# Designing a minibinder against HypA

A cysteine, the only one in the binding site, lies on the last strand of HypA, a bacterial hydrogenase maturation factor. The starting design, an 83-residue minibinder, pairs its first strand with this target strand and reaches across to the neighbouring helix. Nothing here has been made or assayed: all structures and binding outcomes are computed.

Target sequence: MHEMSLASALMEEIDRISRQNNILRIDEVELRIGVLKQVVPQVMEEAFRAVSLGTLAEGAILRQVEIGARALCEDCGMEFVPAPDDFLCPVCGKFSRNLLEGDEILLGSLTCVT

Starting binder: MPRKRQRLLIQNPPPIGSGNERYLGILIPDEIEGEEFRRFLLEKFPELAEYLPPGRELTPEEIAYLQRKLAEAAEELRRRKAQ

The predicted pose of the binder on its target:
């Protein structure tokens, strides 16, 4: 499952960072998700709850912050909002996959006890 | 021994799953939102604006410099909140 793989990778990153910062417990995880990743928030939350069982992040709130998609038309220089199935510039009609934002998944912060 | 509730703010995080272990992290009081801290940081050290855009690759020297500035800002903010 797409979200389960992402949740597992997230938990590995949380474990690494927690050791480096002597974190004892995590109460909230801020996850920043590009819309082009096509993550279903409820499925992601359930996946994270499952992978976090028995860890320092068990019971933590997963706060998901959406990152909007933006692309740059290399021919006319206009920024536009692409979709997973539509990367055509609305001004000149040229195809562009030059993404400025929207295809990333990032750990933004941890609310924690140290 | 009392435990502290804090927020680890990760500036310029690498993508999850990338294997990149370099990140710019700072512990701040948990009542401070990340955006509030970022605004305070740039108010105190406006010269940092060129380093903070997402996706900018940072050298190890820049990371060390920025980590010191983040720590200075966090100490100042903790001091103001304690007063």
């Amino acid at each position: 499952m797409h979200e389960m793989s992402l949740a597992s990778a997230l938990m590995e990153e949380i474990d690494r960072i927690s050791r480096q910062n002597n974190i004892l417990r995590i109460d909230e995880v801020e996850l920043r998700i590009g819309v082009l990743k096509q993550v279903v928030p409820q499925v992601m939350e359930e996946a994270f709850r499952a992978v976090s069982l028995g860890t320092l992040a068990e019971g933590a709130i997963l706060r998901q912050v959406e990152i909007g998609a933006r692309a740059l038309c290399e021919d006319c220089g206009m920024e536009f909002v692409p979709a997973p199935d539509d990367f055509l510039c609305p001004v000149c009609g040229k195809f562009s996959r030059n993404l400025l934002e929207g295809d990333e998944i990032l750990l933004g912060s941890l609310t924690c006890v140290t | 021994m009392p435990r502290k509730r804090q927020r680890l703010l990760i500036q310029n995080p690498p993508p999850i799953g990338s294997g990149n272990e370099r990140y710019l992290g700072i512990l701040i009081p948990d009542e401070i939102e990340g955006e509030e801290f970022r605004r305070f940081l740039l108010e105190k050290f406006p010269e940092l604006a060129e380093y903070l855009p997402p996706g900018r690759e940072l050298t190890p020297e820049e990371i060390a410099y920025l980590q010191r500035k983040l720590a200075e800002a966090a100490e100042e903010l903790r001091r103001r909140k304690a007063q």

Each variant is built on and compared with the incumbent, the best design so far. Substitutions are always in the binder.

## G25Q and L27F

Is the G25Q/L27F variant better, worse or the same as the starting design for binding the target?

Prediction: Better. On the binder's second strand, Gly25 has no steady contact and Leu27 only grazes the target. Gln25 now hydrogen-bonds to target Asn21, while Phe27 rests against target Asn21 and Thr114. The larger side chains probably bridge a gap, though their contributions cannot be separated. Both substitutions are carried forward.

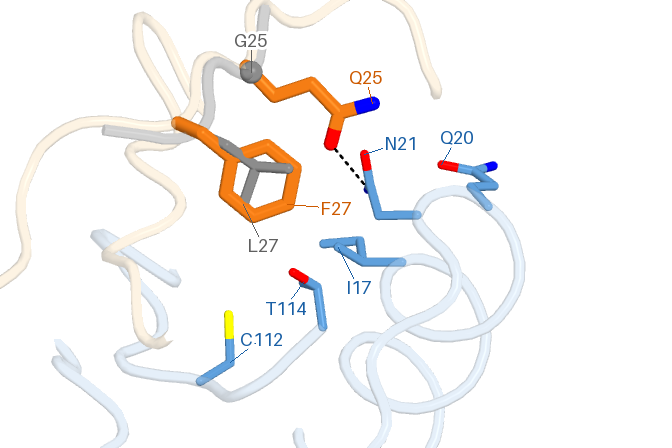
G25Q and L27F near target Asn21 and Thr114, with old side chains gray, new ones orange and target residues blue. Only one of the repeated predictions is pictured each time, with dashes for its possible hydrogen bonds; a bond that most other predictions lack is treated as absent in the text.

## Q6W and N20Y

Does Q6W with N20Y sacrifice binding strength?

Prediction: Yes, strength is sacrificed. On the first strand, Trp6 keeps Gln6's hydrogen bonds to target Cys112 and Thr114 and adds packing against the latter. Loop position 20 makes no steady contact either way. The cost may lie elsewhere: binder Lys4 loses a hydrogen bond to target Thr114, and binder Glu21 its salt bridge to target Arg16.

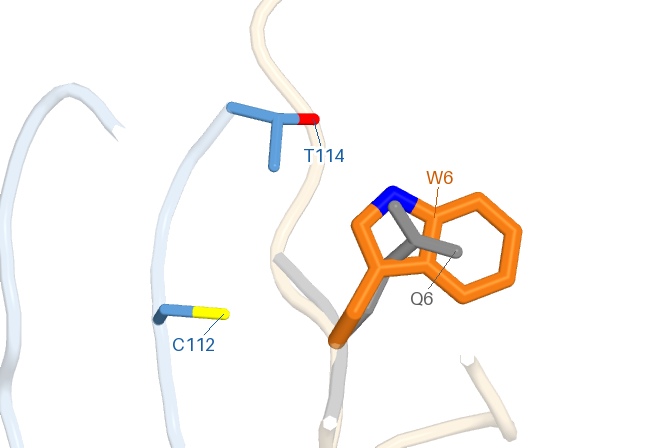
Q6W beside target Cys112 and Thr114.

## L9K and Q25R

In the model, do L9K and Q25R tighten or loosen the complex?

Prediction: They loosen it greatly. Lys9, like Leu9, only brushes target Gly108 and Ser109, and Arg25 gives up Gln25's hydrogen bond to target Asn21. Binder Arg7 also loses its links to target Glu28 and Thr111. Added positive charge may unsettle strands already rich in arginine.

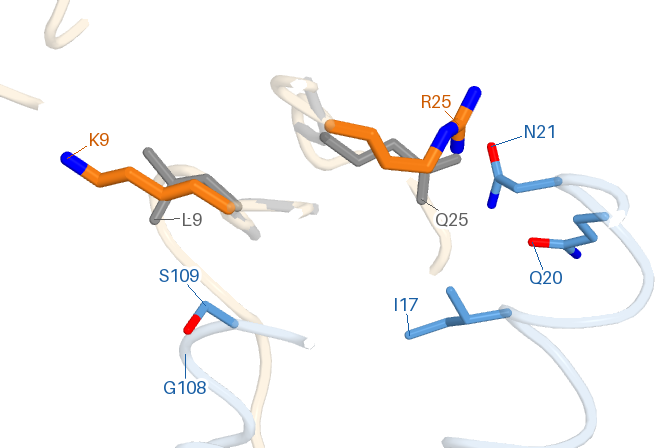
L9K and Q25R near target Asn21, Gly108 and Ser109.

## L8E and L9I

Does the L8E/L9I variant bind better than the incumbent, worse or the same?

Prediction: Far worse. Leu8 pairs its backbone with target Leu110, and Leu9 hardly reaches the target. The variant has no reliable docked position, so its contacts are unknown. A charged glutamate plausibly suits the largely nonpolar surface around target Ile17 and Leu110 poorly.

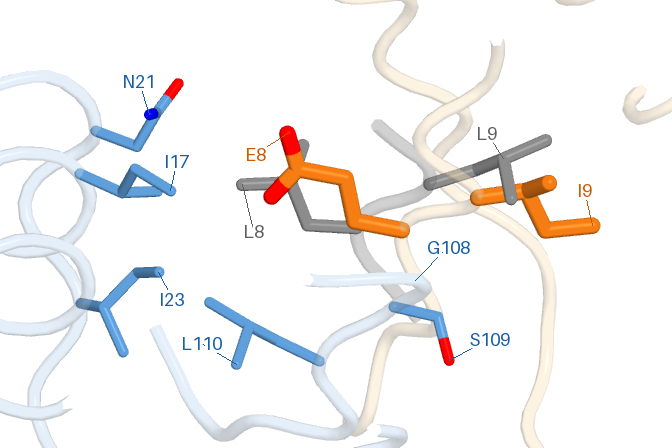
L8E and L9I with target Ile17, Asn21, Ser109 and Leu110.

## K4L and R7H

Do K4L and R7H cost binding strength?

Prediction: Yes, a great deal. In the incumbent, Lys4 bonds through its backbone to target Thr114, and Arg7 engages target Glu28, Ser109 and Thr111. The variant cannot be placed with confidence. Histidine, shorter and mostly neutral, would struggle to replace the salt bridge to Glu28, though K4L may share the blame.

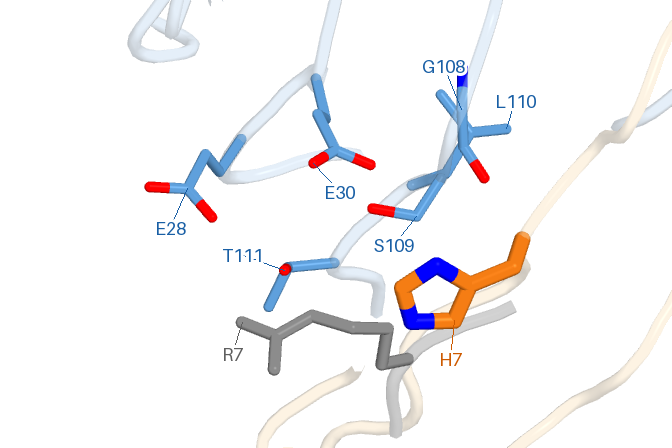
R7H near target Glu28, Ser109 and Thr111, with the variant laid onto the earlier design's pose.

## Q6R and F27I

Is the modelled complex tighter or looser with Q6R and F27I?

Prediction: Looser. Arg6 keeps the backbone pairing with target Cys112 but drops Gln6's hydrogen bond to target Thr114. Ile27 merely skims target Asn21, where Phe27 covers both Asn21 and Thr114. Both substitutions thus withdraw from the end of the target strand, a likely cost.

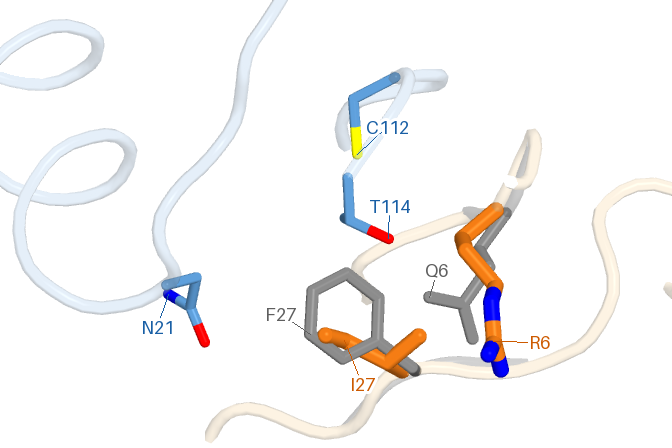
Q6R and F27I near target Asn21, Cys112 and Thr114.

## P14L and F27Q

Is the P14L/F27Q variant a better binder, a worse one or the same?

Prediction: Far worse. In the binder's loop, Pro14 just reaches target Leu106, whereas Leu14 nestles against target Leu10 and Ile105 and pairs its backbone with the latter. Gln27, however, keeps none of Phe27's packing. Losing the ring, or proline's restraint on the loop, may outweigh the new contacts.

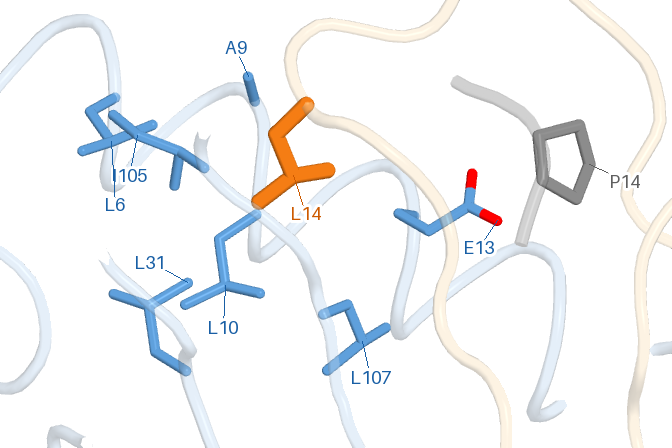
P14L near target Leu10 and Ile105, with the old binder laid onto the new pose.

## L8T and E21Q

Is binding strength sacrificed by L8T and E21Q?

Prediction: Yes, heavily. Thr8 retains Leu8's backbone pairing with target Leu110 and also packs against it. In the loop, Glu21 forms a salt bridge with target Arg16, but neutral Gln21 has no lasting contact. The missing charge is a plausible cause, although the smaller side chain at position 8 could matter too.

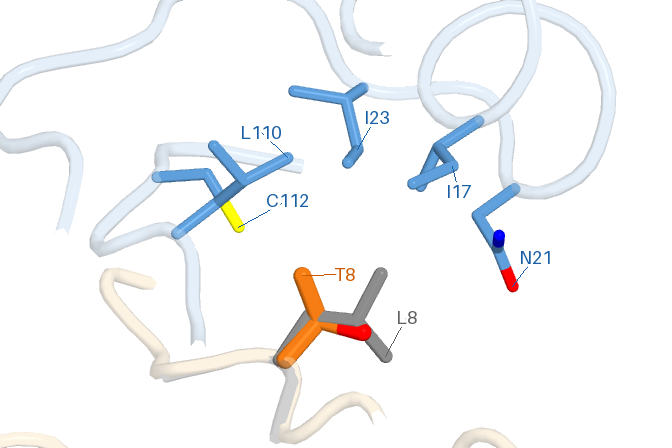
L8T among target Ile17, Asn21 and Leu110.

## Q6W and F27I

Do Q6W and F27I tighten or loosen the computed complex?

Prediction: They loosen it considerably. Trp6 keeps Gln6's hydrogen bonds and spreads over target Ile23, Cys112 and Thr114, while Ile27 loses Phe27's hold on target Asn21 and Thr114. A ring at position 6 apparently cannot stand in for one at 27.

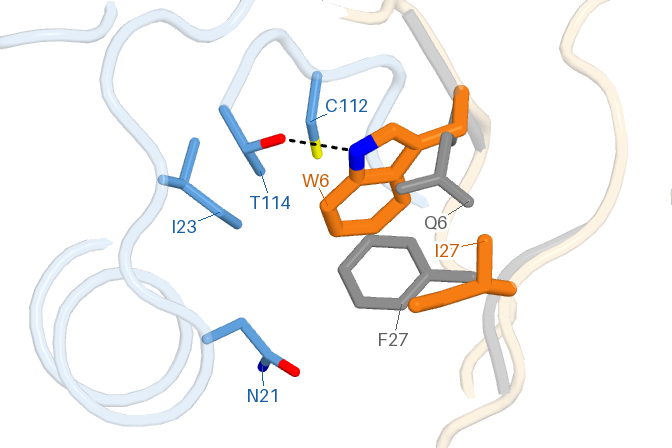
Q6W and F27I near target Asn21, Ile23, Cys112 and Thr114.

## L8Y and E35D

How does the L8Y/E35D variant compare with the incumbent for binding?

Prediction: Better. Tyr8 keeps Leu8's backbone pairing and adds packing against target Ile17, Asn21 and Leu110, its broad ring seemingly filling the space between helix and strand. Binder Phe27 now reaches target Ile23, although Gln25 loses its bond to target Asn21.

On the binder's first helix, Asp35 preserves Glu35's salt bridge to target Arg32 but sits near the like-charged target Glu30, which binder Arg38 now engages. Either substitution may contribute, and both are carried forward.

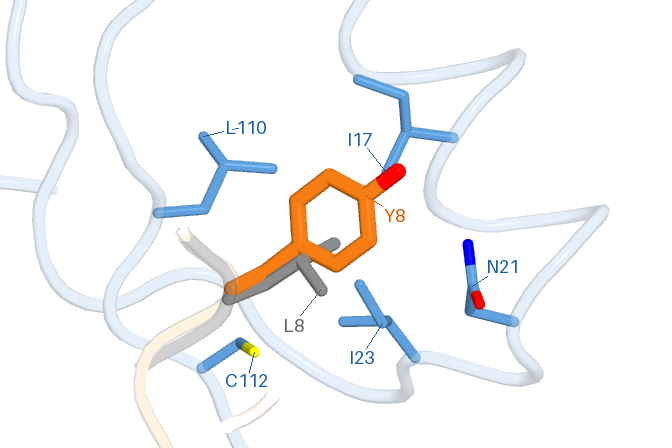
L8Y among target Ile17, Asn21 and Leu110.

## Q6W and Y8L

Do Q6W and Y8L give up binding strength?

Prediction: Yes. Trp6 adds packing on target Thr114 to Gln6's bonds, but Leu8 keeps only the backbone pairing, leaving Tyr8's contacts with target Ile17 and Asn21 unfilled. Binder Phe27 also slips off target Ile23. The lost packing is the likelier cause.

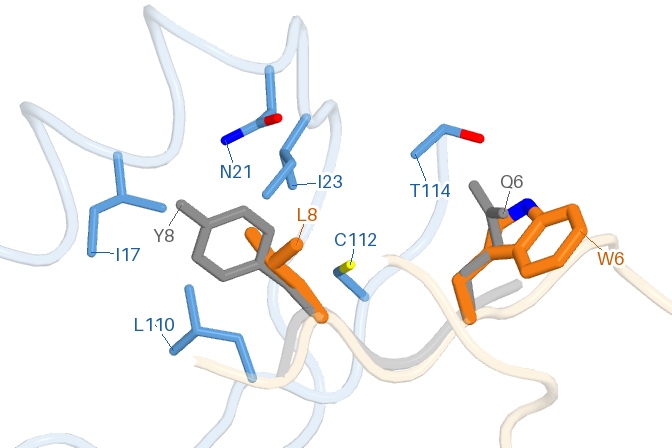
Q6W and Y8L with target Ile17, Asn21, Leu110 and Thr114.

## Q6W and N20Y, with Tyr8 and Asp35 in place

On this incumbent, do Q6W and N20Y tighten or loosen the modelled complex?

Prediction: They loosen it sharply. Trp6 again adds packing on target Thr114, and Tyr20, like Asn20, has no steady partner. The damage appears indirect: the salt bridges from binder Arg7 to target Glu28 and from binder Glu21 to target Arg16 both disappear.

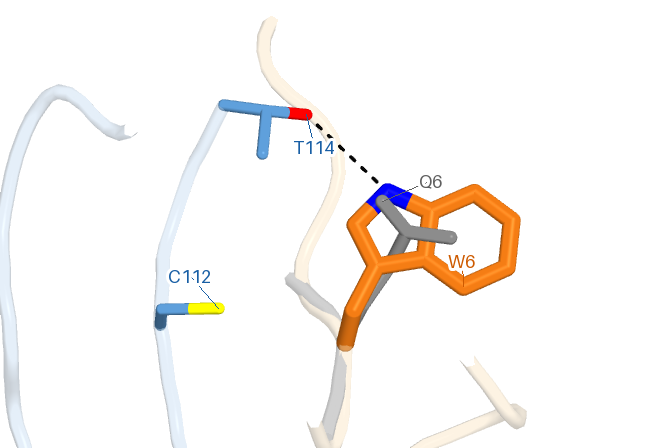
Q6W next to target Cys112 and Thr114.

## Y8L and E57I

Is binding better, worse or the same for the Y8L/E57I variant?

Prediction: Worse. Loop position 57 has no steady target contact as glutamate or isoleucine. That points to Leu8, which lacks Tyr8's packing against target Ile17, Asn21 and Leu110. Binder Gln25 regains its bond to target Asn21, apparently without making up the difference.

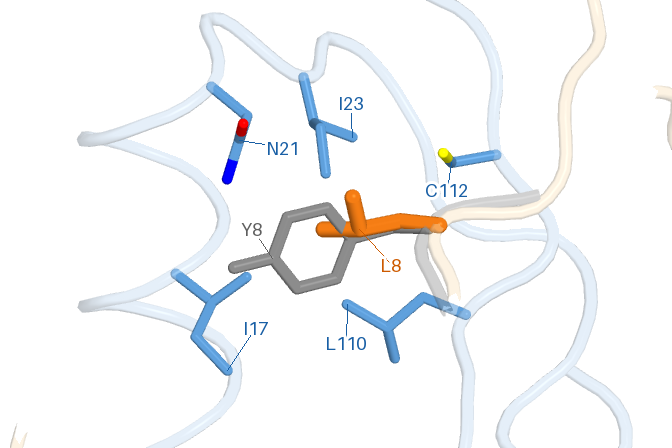
Y8L near target Ile17, Asn21 and Leu110.

## Q6W and L66A

Does Q6W with L66A sacrifice binding strength?

Prediction: No, strength is roughly preserved. Trp6 keeps Gln6's bonds and leans on target Thr114, while position 66, in the third helix, stays clear of the target. Binder Arg7 loses its salt bridge to target Glu28, so that pairing is not indispensable. Tryptophan seems tolerable here but brings no net gain, and the incumbent stays.

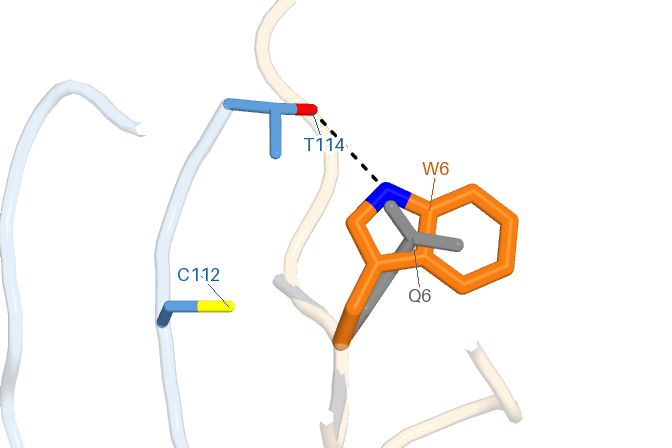
Q6W alongside target Cys112 and Thr114.

## Q6W and Y23P

In the model, is the complex tightened or loosened by Q6W and Y23P?

Prediction: It is greatly loosened. In the incumbent, Gln6 bonds to target Cys112 and Thr114, and Tyr23 to target Arg16. No trustworthy arrangement emerges for the variant. Since Trp6 docks in other variants, Pro23 is the stronger suspect: it lacks tyrosine's hydroxyl and may distort the approach to the second strand.

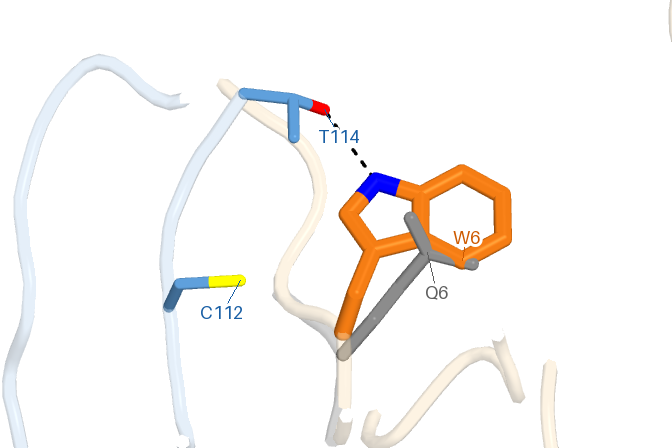
Q6W with target Cys112 and Thr114.

## Y8L and I63R

Is the Y8L/I63R variant better at binding than the incumbent, worse or the same?

Prediction: Worse. Position 63, in the binder's third helix, holds no steady target contact before or after. Leu8 again forfeits Tyr8's packing, and binder Asp35 loses its salt bridge to target Arg32. Both losses may contribute.

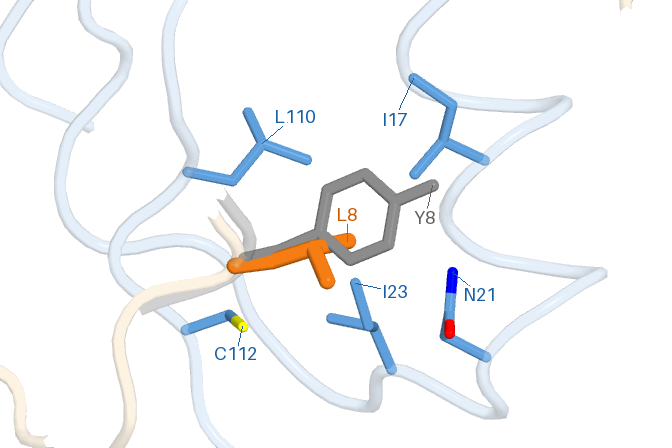
Y8L beside target Ile17, Asn21 and Leu110.

## Y8L and N20Y

Do Y8L and N20Y come at the expense of binding strength?

Prediction: Yes. Leu8 keeps only Tyr8's backbone pairing with target Leu110. Position 20 still has no steady contact, but neighbouring binder Glu21 lets go of target Arg16. Every return to Leu8 fares worse whatever accompanies it, which suggests that the tyrosine matters.

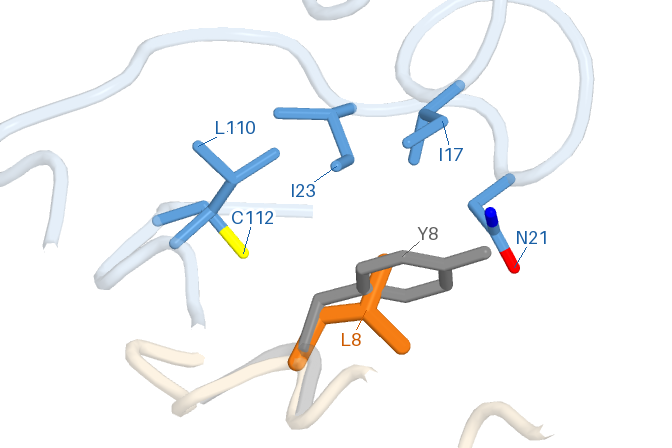
Y8L facing target Ile17, Asn21 and Leu110.

## N20Y and R78E

Do N20Y and R78E tighten or loosen the modelled complex?

Prediction: Neither; it is essentially unchanged. Neither loop position 20 nor position 78 in the third helix has a steady target contact, before or after. Tyr20 therefore need not be harmful, and its own contacts do not explain the poorer variants that carry it. The incumbent stays.

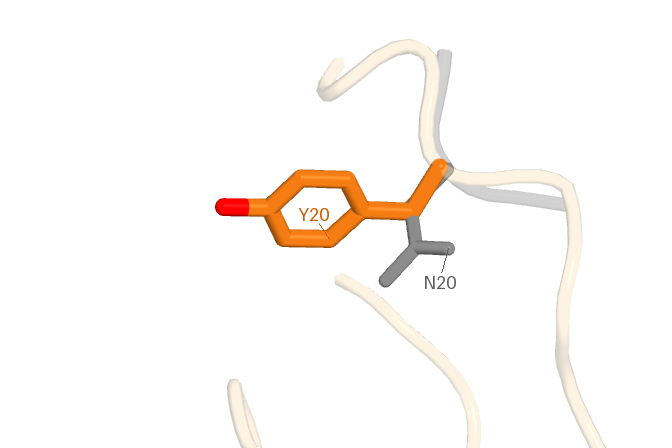
N20Y, with no target residue close enough to be drawn.

## What the target wants

The best design carries L8Y, G25Q, L27F and E35D, and is predicted to bind far better than the start, with a confidently modelled interface.

Final binder: MPRKRQRYLIQNPPPIGSGNERYLQIFIPDEIEGDEFRRFLLEKFPELAEYLPPGRELTPEEIAYLQRKLAEAAEELRRRKAQ

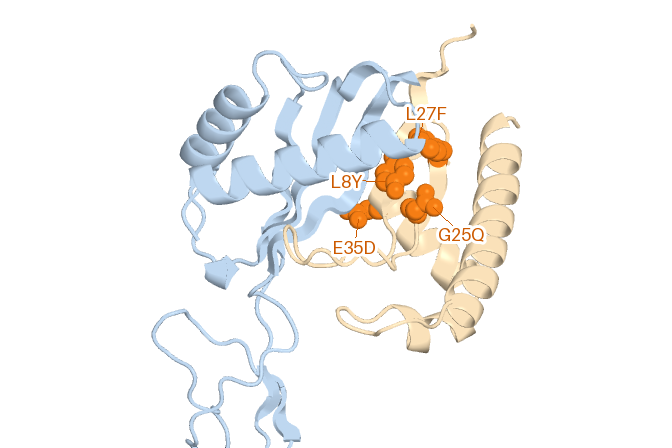
The whole final complex, with the target pale blue, the binder pale orange and side chains that differ from the start as orange spheres.

The predictions favor a binder that extends the target's sheet, with binder positions 4, 6, 8 and 10 pairing their backbones with target Thr114, Cys112, Leu110 and Gly108. They favor aromatic rings at binder positions 8 and 27: tyrosine against target Ile17, Asn21 and Leu110, and phenylalanine against target Asn21, Ile23 and Thr114. Binder Pro13 and Ile16, never varied, supply nonpolar cover around target Leu106 and Leu107.

Around this core, the modelled interface uses complementary charges: binder Arg5, Arg7 and Arg38 meet target Asp27, Glu28 and Glu30, while binder Glu21 and Asp35 meet target Arg16 and Arg32. Glutamine suffices at binder position 6, where extra bulk brings no predicted gain.

Because substitutions come in pairs, individual effects remain inferences. With that caution, the predictions argue against smaller or charged residues at binder position 8, losing the ring at 27, removing the charge at 7 or 21, adding positive charge at 9 and 25, and placing proline at 23.